# A nanobody against an IS110 family transposase

A glutamine stands out at this site, a polar side chain on a strand among isoleucines and valines. It belongs to the target, an IS110 family transposase from Lactobacillales, whose sequence here may be just one domain of the protein.

Target sequence: MSIVFGIDVSSRDSSVCVLQSGATREYKITNDTIGFKTLLIDLKEYAEHPQIILEATGVYSRRITRFLDEYDYDYVLLNPLERVWIL

The binder is a nanobody of 114 residues, with the loops CDR1, CDR2 and CDR3 carried on a framework.

Starting sequence: QVQLVETGGGLVQPGGSLRLSCTASGFTVSDRIMTWYRQAPGKQRELVAVIISGGDRTNYTDSVRGRFTISRDNTKNMVYLQMNSLKPEDTAVYYCNVNGKKSWGQGTQVTVSS

Co-folded model of the target and the binder:
Amino acid sequence: MSIVFGIDVSSRDSSVCVLQSGATREYKITNDTIGFKTLLIDLKEYAEHPQIILEATGVYSRRITRFLDEYDYDYVLLNPLERVWIL
Amino acid sequence: QVQLVETGGGLVQPGGSLRLSCTASGFTVSDRIMTWYRQAPGKQRELVAVIISGGDRTNYTDSVRGRFTISRDNTKNMVYLQMNSLKPEDTAVYYCNVNGKKSWGQGTQVTVSS
């Protein structure tokens, strides 16, 4: 069963959408250690690493990508200024 | 062991078409986010196309939208990139990737030249 985290990264916060079996749930986190640990708790609910897509400009993604790298999560990074994300 | 092998590159004239293939082993492409990236000489690797697990949702970088199509064949465990209306600026080594992993195959060279 595939679990996908779609994360729309802004300058101060990020919107998280979790897609599982056709159902979605959404929440917001701050782009800091507190918000990223909230995300990590959610990611760790799954026995296999979930799949992660980040939508951000390159500069806004640096904090969250550094955090995900630290915890050994893989992700696909999209630049939304150049792409239309259709979910 | 996860492995991705890119094939189908070549030399083509502007306006031409190519279809790239990515053969996957060690995992099932249907359950994964699969992507194509490209890297031109002296440039950073850039995302070209993505196809999401759990459906056939796709997205593309703006410079290829309407010209390139990512698809997968779950029975052959393969991912494709159909490239139409090729331009000289599409010249690059093309790589397929799974889940955004940092490991890369050899890629396949696409050269668009008159």

Every structure and binding outcome here comes from a structure prediction model, and none has been measured in an experiment. Numbering runs sequentially along each chain and follows no antibody scheme. Target residues are marked as such, and all others are the binder's.

At the start, Asp31, Ile33 and Asn99 gather around that glutamine, target Gln51. CDR2 meets target Ile53, Trp85 and Ile86, while Lys101 and Lys102 of CDR3 pair with target Asp74 and Asp69. Each round changes the parent sequence, the best design so far.

## The strands and their edges

Round 1. What happens if we change threonine 35 to valine in CDR1 and serine 53 to glutamine in CDR2?

Prediction: The pair is predicted to be advantageous, and the variant becomes the parent sequence. Val35 rests on target Val76 as threonine did, with a methyl in place of the hydroxyl, which may suit that nonpolar neighbour. Gln53 reaches a hydrogen bond with target Ser2, which the shorter serine only grazed. Arg32 also gains a salt bridge to target Glu48, though Ile33 leaves target Ile53. Neither change can be credited alone.

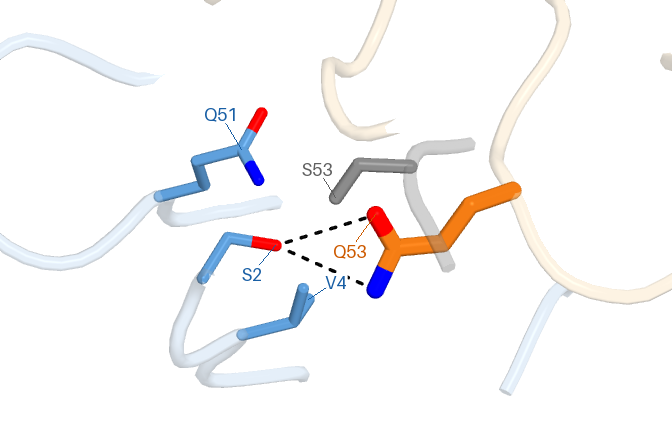
Serine 53 to glutamine, with the old side chain in gray, the new one in orange, and target Ser2, Val4 and Gln51 in blue. Throughout, dashed lines are the polar contacts of just the one model drawn; some don't hold up in repeat predictions, and the text doesn't count them.

Round 2. What about valine 50 to isoleucine in CDR2, with glycine 100 to arginine in CDR3?

Prediction: Predicted binding is weaker, so the parent sequence stays. Both old residues hardly met the target. Ile50 now lies against target Ile86, and Arg100 engages target Asp69, Asp74 and Tyr75. However, Asp31 and Gln53 lose hydrogen bonds to target Gln51 and Ser2, and Arg57 leaves target Leu87. Attractive new contacts may cost more elsewhere than they bring.

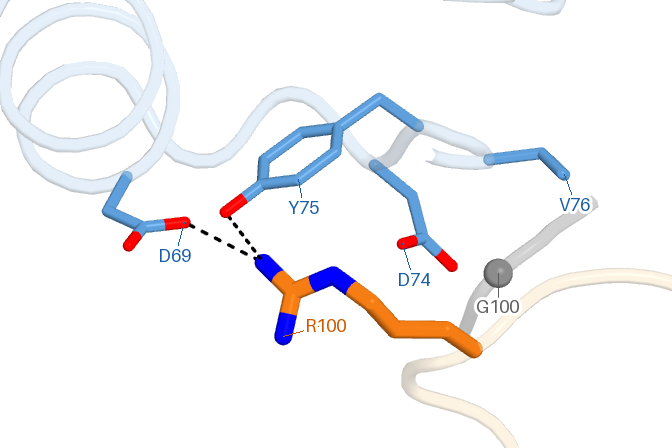
Glycine 100 to arginine beside target Asp69, Asp74, Tyr75 and Val76.

Round 3. How does CDR1 take isoleucine 33 to tyrosine and valine 35 to lysine?

Prediction: These changes are predicted to destabilize the complex and are dropped. Tyr33 keeps the contact with target Gln51 and extends to target Asp74, Tyr75 and Val76. Lys35 trades packing on target Val76 for a salt bridge to target Asp74. The binder shifts, perhaps to fit the longer side chains, and Asp31, Gln53 and Arg57 lose hydrogen bonds.

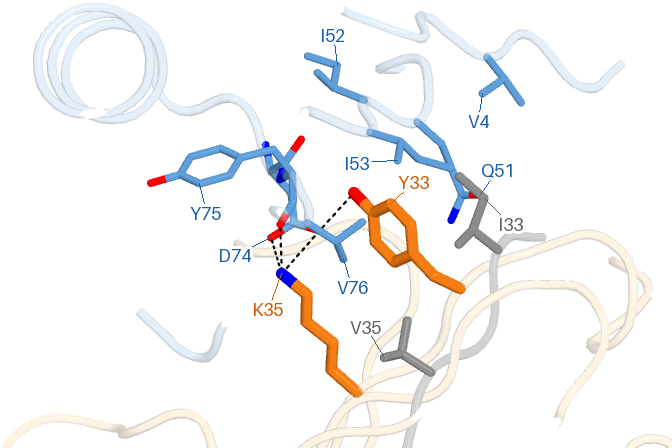
Isoleucine 33 to tyrosine and valine 35 to lysine, with target Gln51, Asp74, Tyr75 and Val76.

Round 4. In CDR3, what follows from asparagine 99 to phenylalanine and lysine 101 to tyrosine?

Prediction: The variant is far less likely to bind, by the model, and is set aside. In the parent sequence, Asn99 lies against target Gln51 and Lys101 against target Asp74. Aromatic rings may suit these polar partners poorly, but the model cannot place the variant reliably, so its contacts are unknown.

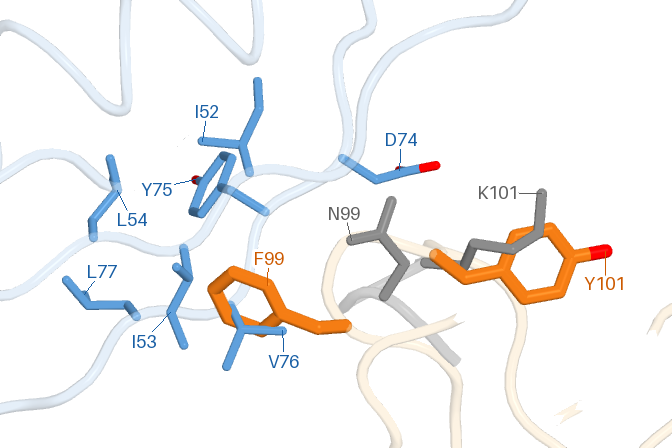
Asparagine 99 to phenylalanine and lysine 101 to tyrosine, laid onto the parent's pose near target Ile53, Asp74 and Val76.

Round 5. Suppose we change aspartate 31 to serine, isoleucine 52 to alanine and asparagine 99 to methionine, one in each loop?

Prediction: Predicted affinity decreases sharply, and none is kept. Asp31 and Asn99 flanked target Gln51, while Ile52 leaned on target Ile86. Alanine offers less nonpolar surface and methionine lacks the amide, but with no dependable structure either explanation is a guess.

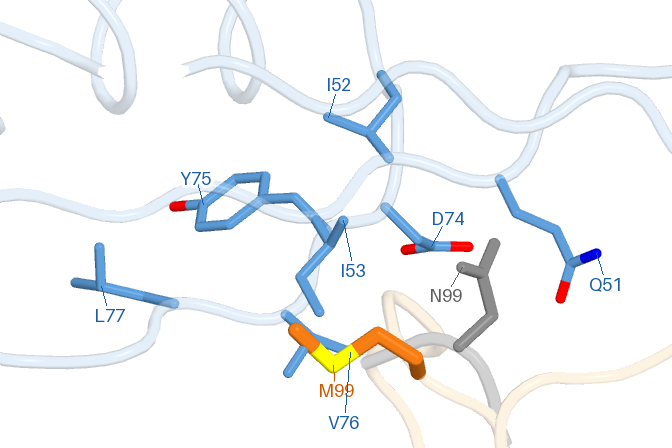
Asparagine 99 to methionine, overlaid on the parent's pose near target Gln51, Ile53 and Val76.

Round 6. What do valine 35 to tryptophan in CDR1 and asparagine 59 to lysine in CDR2 do?

Prediction: They are predicted to be very damaging and are discarded. Val35 sat against target Val76, whereas Asn59 only brushed target Val84 and Ile86. No clear binding arrangement emerges. Tryptophan may be too large for the space, though the lysine could also contribute.

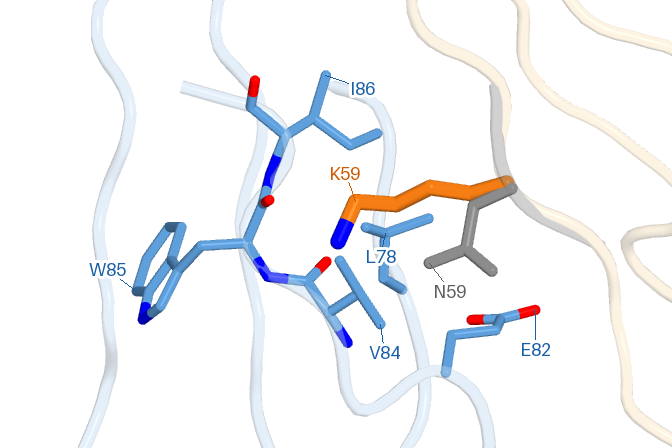
Asparagine 59 to lysine, laid onto the parent's pose beside target Leu78, Glu82, Val84 and Ile86.

Round 7. And aspartate 31 to glutamate and arginine 32 to lysine in CDR1, with isoleucine 52 to phenylalanine in CDR2?

Prediction: Predicted binding is much weaker, and the parent sequence stands. Asp31 made backbone hydrogen bonds to target Ser2 and Gln51, Arg32 paired with target Glu48, and Ile52 touched target Ile86. The variant has no trustworthy placement. Every charge is preserved, which suggests that size and shape matter somewhere in this set.

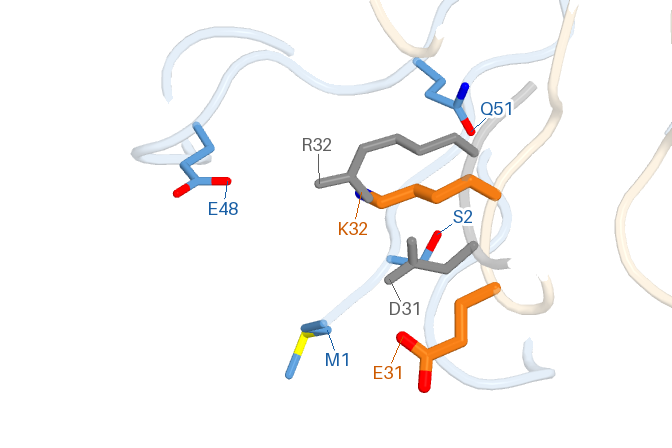
Arginine 32 to lysine and aspartate 31 to glutamate, with target Met1, Ser2, Glu48 and Gln51.

Round 8. Where do isoleucine 33 to threonine in CDR1 and glycine 100 to tyrosine in CDR3 lead?

Prediction: By the model, this variant is less likely to bind, and it is not kept. Thr33 swaps packing on target Gln51 for an added hydrogen bond to it, and touches target Ile53. Tyr100 settles on target Tyr75 and Leu77, where glycine offered little. But the binder moves, parting Arg32 from target Glu48 and Arg57 from target Ile86. As in round 2, a large residue at position 100 comes with losses elsewhere.

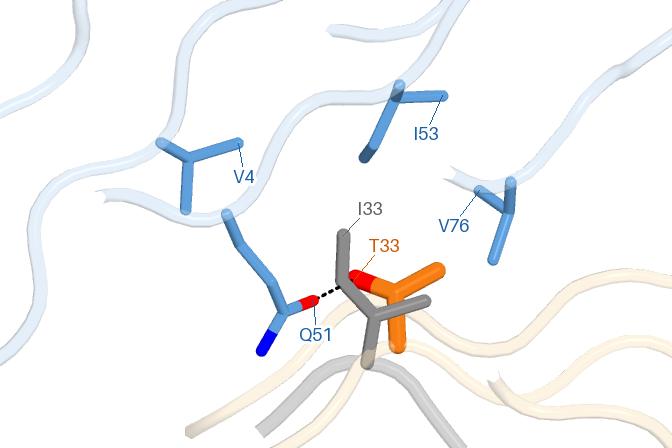
Isoleucine 33 to threonine among target Val4, Gln51, Ile53 and Val76.

## The target's tail and the glutamine's neighbours

Round 9. Within CDR2, what comes of isoleucine 52 to leucine and glycine 54 to aspartate?

Prediction: The pair is predicted to be tolerated, with about the same result, and the parent sequence is retained. Leu52 gives up isoleucine's packing on target Ile86 and only skims target Ile53 and Leu87. Asp54, like glycine, finds no lasting partner. Gln53 and Arg57 also lose interactions, so the contacts do not explain the even outcome.

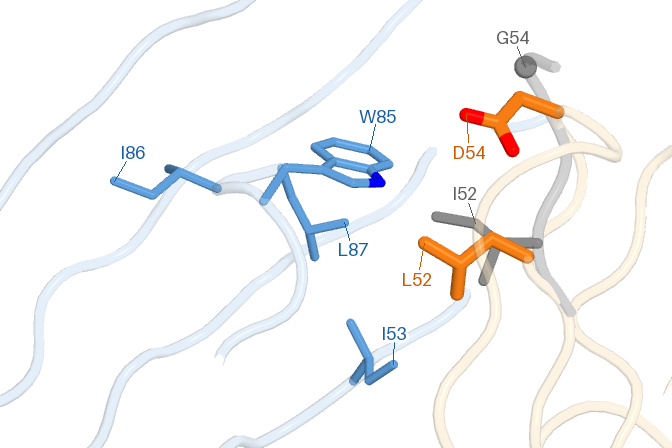
Isoleucine 52 to leucine and glycine 54 to aspartate, with target Ile53, Trp85, Ile86 and Leu87.

Round 10. What would you expect from arginine 32 to isoleucine in CDR1 and asparagine 99 to tyrosine in CDR3?

Prediction: They are predicted to destabilize the complex severely and are dropped. Isoleucine cannot replace arginine's salt bridge to target Glu48, and tyrosine puts a ring where a small amide met target Gln51. Crowding is plausible, although no reliable complex is available to show it.

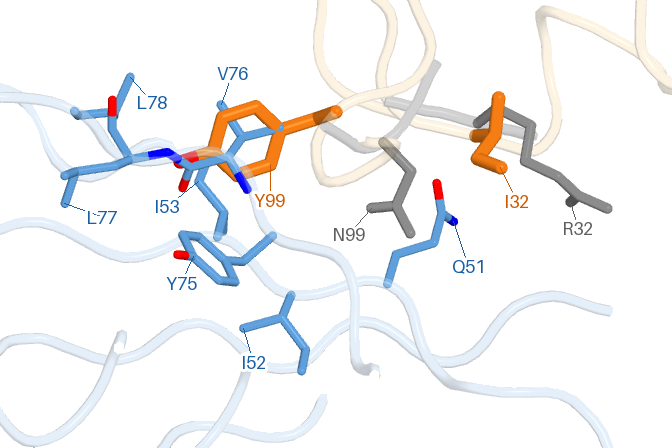
Asparagine 99 to tyrosine and arginine 32 to isoleucine, overlaid on the parent's pose near target Gln51, Ile53 and Val76.

Round 11. At the same positions, what about arginine 32 to glutamate and asparagine 99 to glycine?

Prediction: Predicted affinity decreases steeply, and neither is carried forward. The binder's position becomes uncertain. Glutamate might repel target Glu48, and glycine removes the side chain that met target Gln51. Bulk at position 99 cannot account for this result.

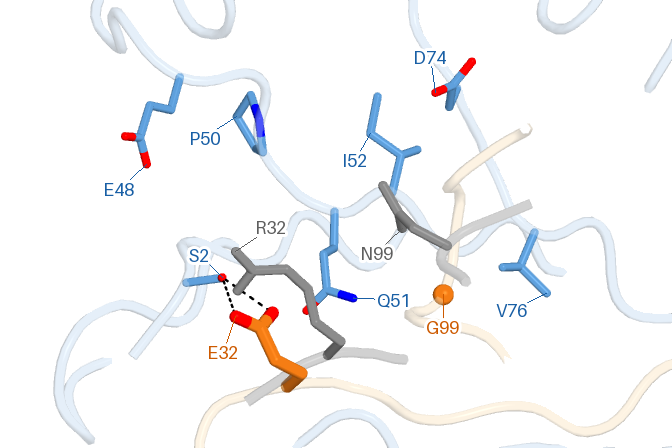
Asparagine 99 to glycine and arginine 32 to glutamate, with target Glu48, Pro50 and Gln51.

Round 12. How do isoleucine 33 to threonine and asparagine 99 to arginine fare together?

Prediction: The model makes binding far less likely, so the parent sequence remains. Both original side chains pressed on target Gln51, and the variant finds no convincing fit. Thr33 still allowed a defined complex in round 8, which casts suspicion on the long, positive arginine without isolating it.

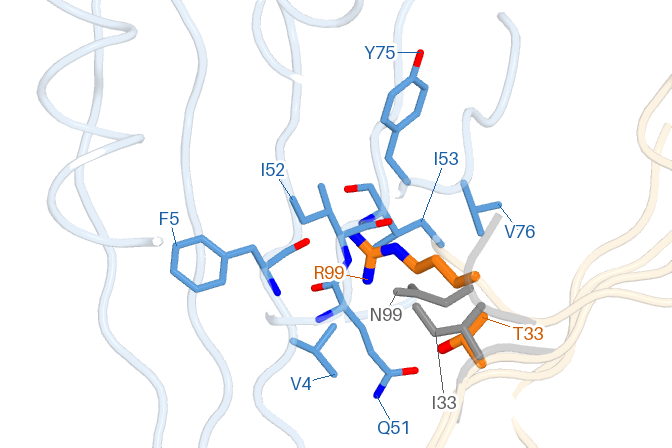
Asparagine 99 to arginine and isoleucine 33 to threonine, laid onto the parent's pose near target Gln51, Ile53 and Val76.

Round 13. What is the effect of arginine 57 to glutamine in CDR2 and lysine 101 to threonine in CDR3?

Prediction: The pair is predicted to be highly damaging and is left behind. Arg57 hydrogen-bonded to the backbone of target Ile86 and lay along target Ile86 and Leu87, while Lys101 rested on target Asp74. Gln57 and Thr101 scarcely reach target Ile86 and Asp74, respectively. Length, positive charge or both probably matter.

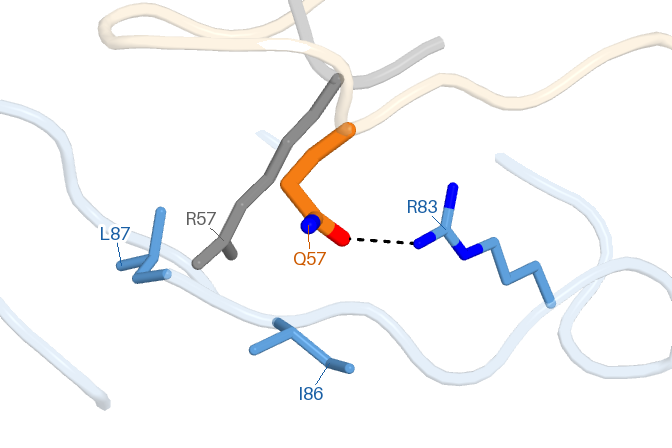
Arginine 57 to glutamine beside target Arg83, Ile86 and Leu87.

Round 14. What if we change aspartate 31 to threonine and isoleucine 33 to tryptophan in CDR1, and valine 50 to tryptophan in CDR2?

Prediction: Predicted binding is far weaker, and all are discarded. Asp31 and Ile33 held target Gln51, and Val50 lay just within reach of target Leu78. The big rings may keep the surfaces apart, but the model gives no firm arrangement to inspect.

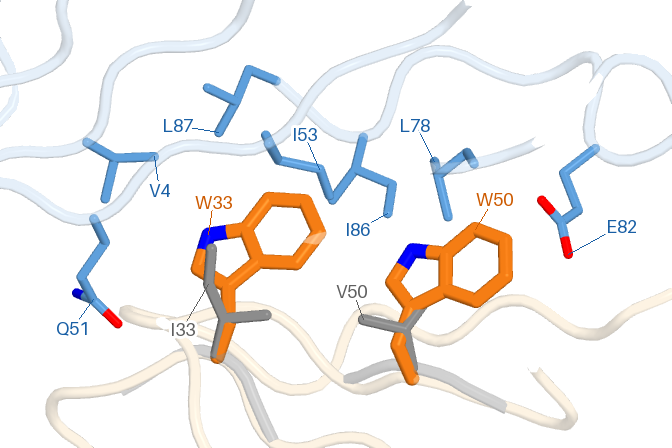
Isoleucine 33 to tryptophan and valine 50 to tryptophan, overlaid on the parent's pose near target Gln51, Ile53, Leu78 and Ile86.

## The proline loop, the glutamine and the acidic edge

Round 15. What follows from asparagine 59 to tyrosine in CDR2 and asparagine 99 to aspartate in CDR3?

Prediction: Predicted affinity increases, and both changes enter the parent sequence. Where Asn59 made only glancing contact, Tyr59 lies on target Leu78 and Pro80 and hydrogen-bonds to the backbone of target Asn79. Asp99, close to asparagine in shape, stays against target Gln51. Framework Asp62 now meets target Leu81. Ile33 regains target Ile53 but loses its backbone hydrogen bond, and Arg32 loses its salt bridge. Covering nonpolar surface with a ring is a plausible benefit, though neither change is tested alone.

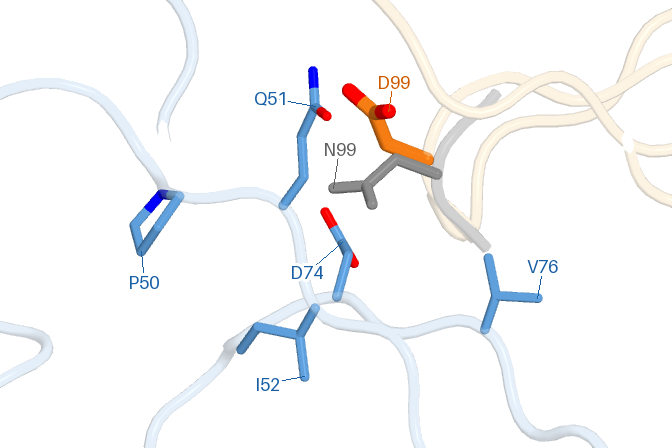
Asparagine 99 to aspartate, with target Pro50, Gln51, Asp74 and Val76.

Round 16. How about arginine 32 to glutamine in CDR1 and threonine 58 to glutamate in CDR2?

Prediction: These are predicted to be damaging and are not adopted. Gln32 hydrogen-bonds to target Gln51, which arginine only grazed, while Glu58 loses threonine's faint touch on target Ile86. Arg65 and Asp99 gain polar contacts, but Tyr59 comes away from target Pro80. The contacts do not clearly explain the decline.

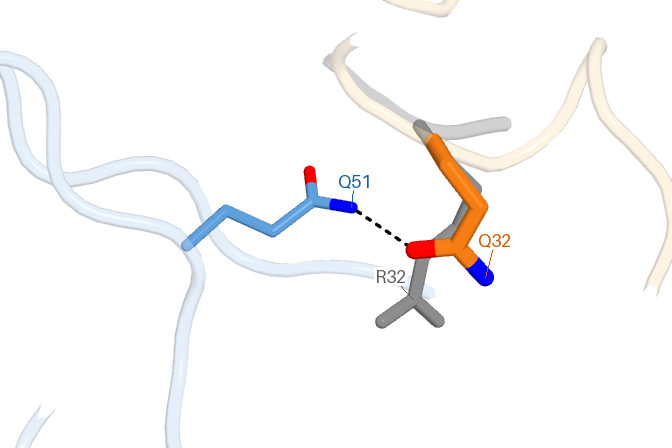
Arginine 32 to glutamine beside target Gln51.

Round 17. What do we get from arginine 32 to serine, glycine 54 to valine and lysine 101 to arginine, one in each loop?

Prediction: Together they are predicted to stabilize the complex, giving a new parent sequence. Ser32, like arginine, hardly meets target Gln51. Val54 reaches target Leu19, a nonpolar contact that glycine lacked and that may help. Arg101 stays against target Asp74 without lysine's salt bridge. Asp99 gains a hydrogen bond to target Gln51, while Gln53 leaves target Val4. The credit belongs to the set.

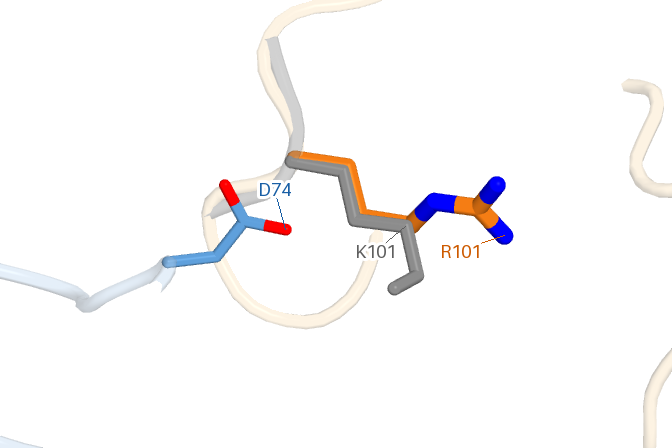
Lysine 101 to arginine beside target Asp74.

Round 18. What of isoleucine 33 to aspartate in CDR1, with arginine 101 to serine and lysine 102 to asparagine in CDR3?

Prediction: Binding is much less likely, by the model, and the parent sequence holds. Ile33 covered target Gln51 and Ile53, while Arg101 and Lys102 met target Asp74. The variant cannot be positioned with confidence. A charge beside a nonpolar strand and the loss of positive partners for an acid could each be costly.

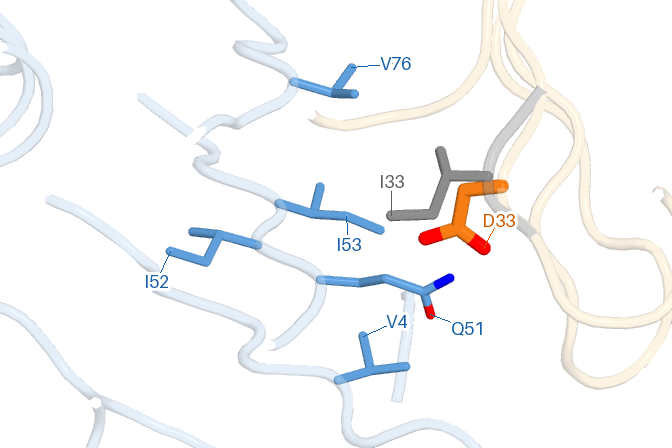
Isoleucine 33 to aspartate, laid onto the parent's pose among target Val4, Gln51, Ile53 and Val76.

Round 19. What happens with tyrosine 59 to valine in CDR2 and arginine 101 to lysine in CDR3?

Prediction: Predicted affinity decreases, so Tyr59 and Arg101 stay. Tyrosine spanned target Leu78, Pro80 and Val84, and valine reaches only the last of these. Lys101 recovers its salt bridge to target Asp74, but Lys102 loses its own. That looks like an exchange, which leaves the reduced packing as a likely, unproven cause.

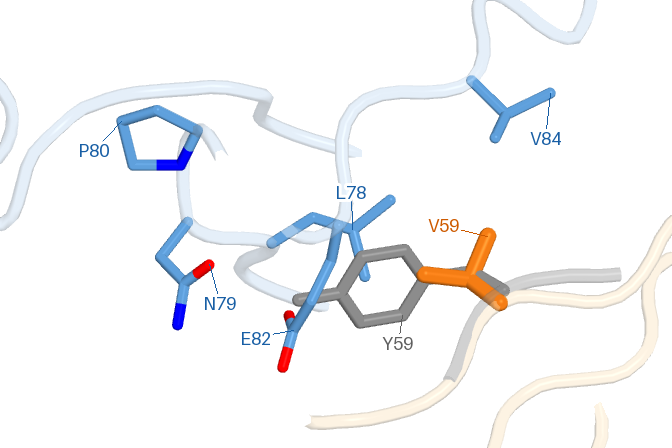
Tyrosine 59 to valine, with target Leu78, Asn79, Pro80 and Val84.

## The whole interface

The best design is the one from round 17, carrying Ser32, Val35, Gln53, Val54, Tyr59, Asp99 and Arg101. By the model, it is far more likely to bind than the starting design, and its interface is predicted with confidence.

Final sequence: QVQLVETGGGLVQPGGSLRLSCTASGFTVSDSIMVWYRQAPGKQRELVAVIIQVGDRTYYTDSVRGRFTISRDNTKNMVYLQMNSLKPEDTAVYYCNVDGRKSWGQGTQVTVSS

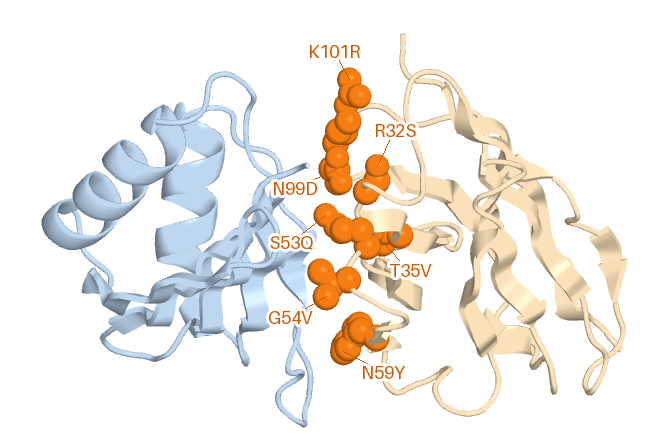
The final complex, with the target in pale blue, the binder in pale orange and the side chains that differ from the start as orange spheres.

What does this target want from a binder? Because the changes always come in groups, the preferences at single positions are inferences. Around target Gln51, the predictions favor a backbone hydrogen bond from Asp31, isoleucine at 33, glutamine at 53 and a compact polar residue at 99, either aspartate or asparagine.

On the nonpolar surface, they favor modest aliphatic side chains: Val35 on target Val76, Leu47 on target Leu78, Ile52 on target Ile86 (with leucine tolerated) and Val54 on target Leu19. A ring suits position 59, across target Leu78, Pro80 and Val84. Long, positive side chains are favored at 57, reaching the backbone of target Ile86, and at 101 and 102, beside target Asp74.

The predictions disfavor designs with large residues at 33, 35 or 100, a bulky or missing side chain at 99, an acid at 33, or shorter neutral residues at 57, 101 and 102. They favor adding contacts while the binder keeps its hold on target Gln51, Asp74 and Ile86.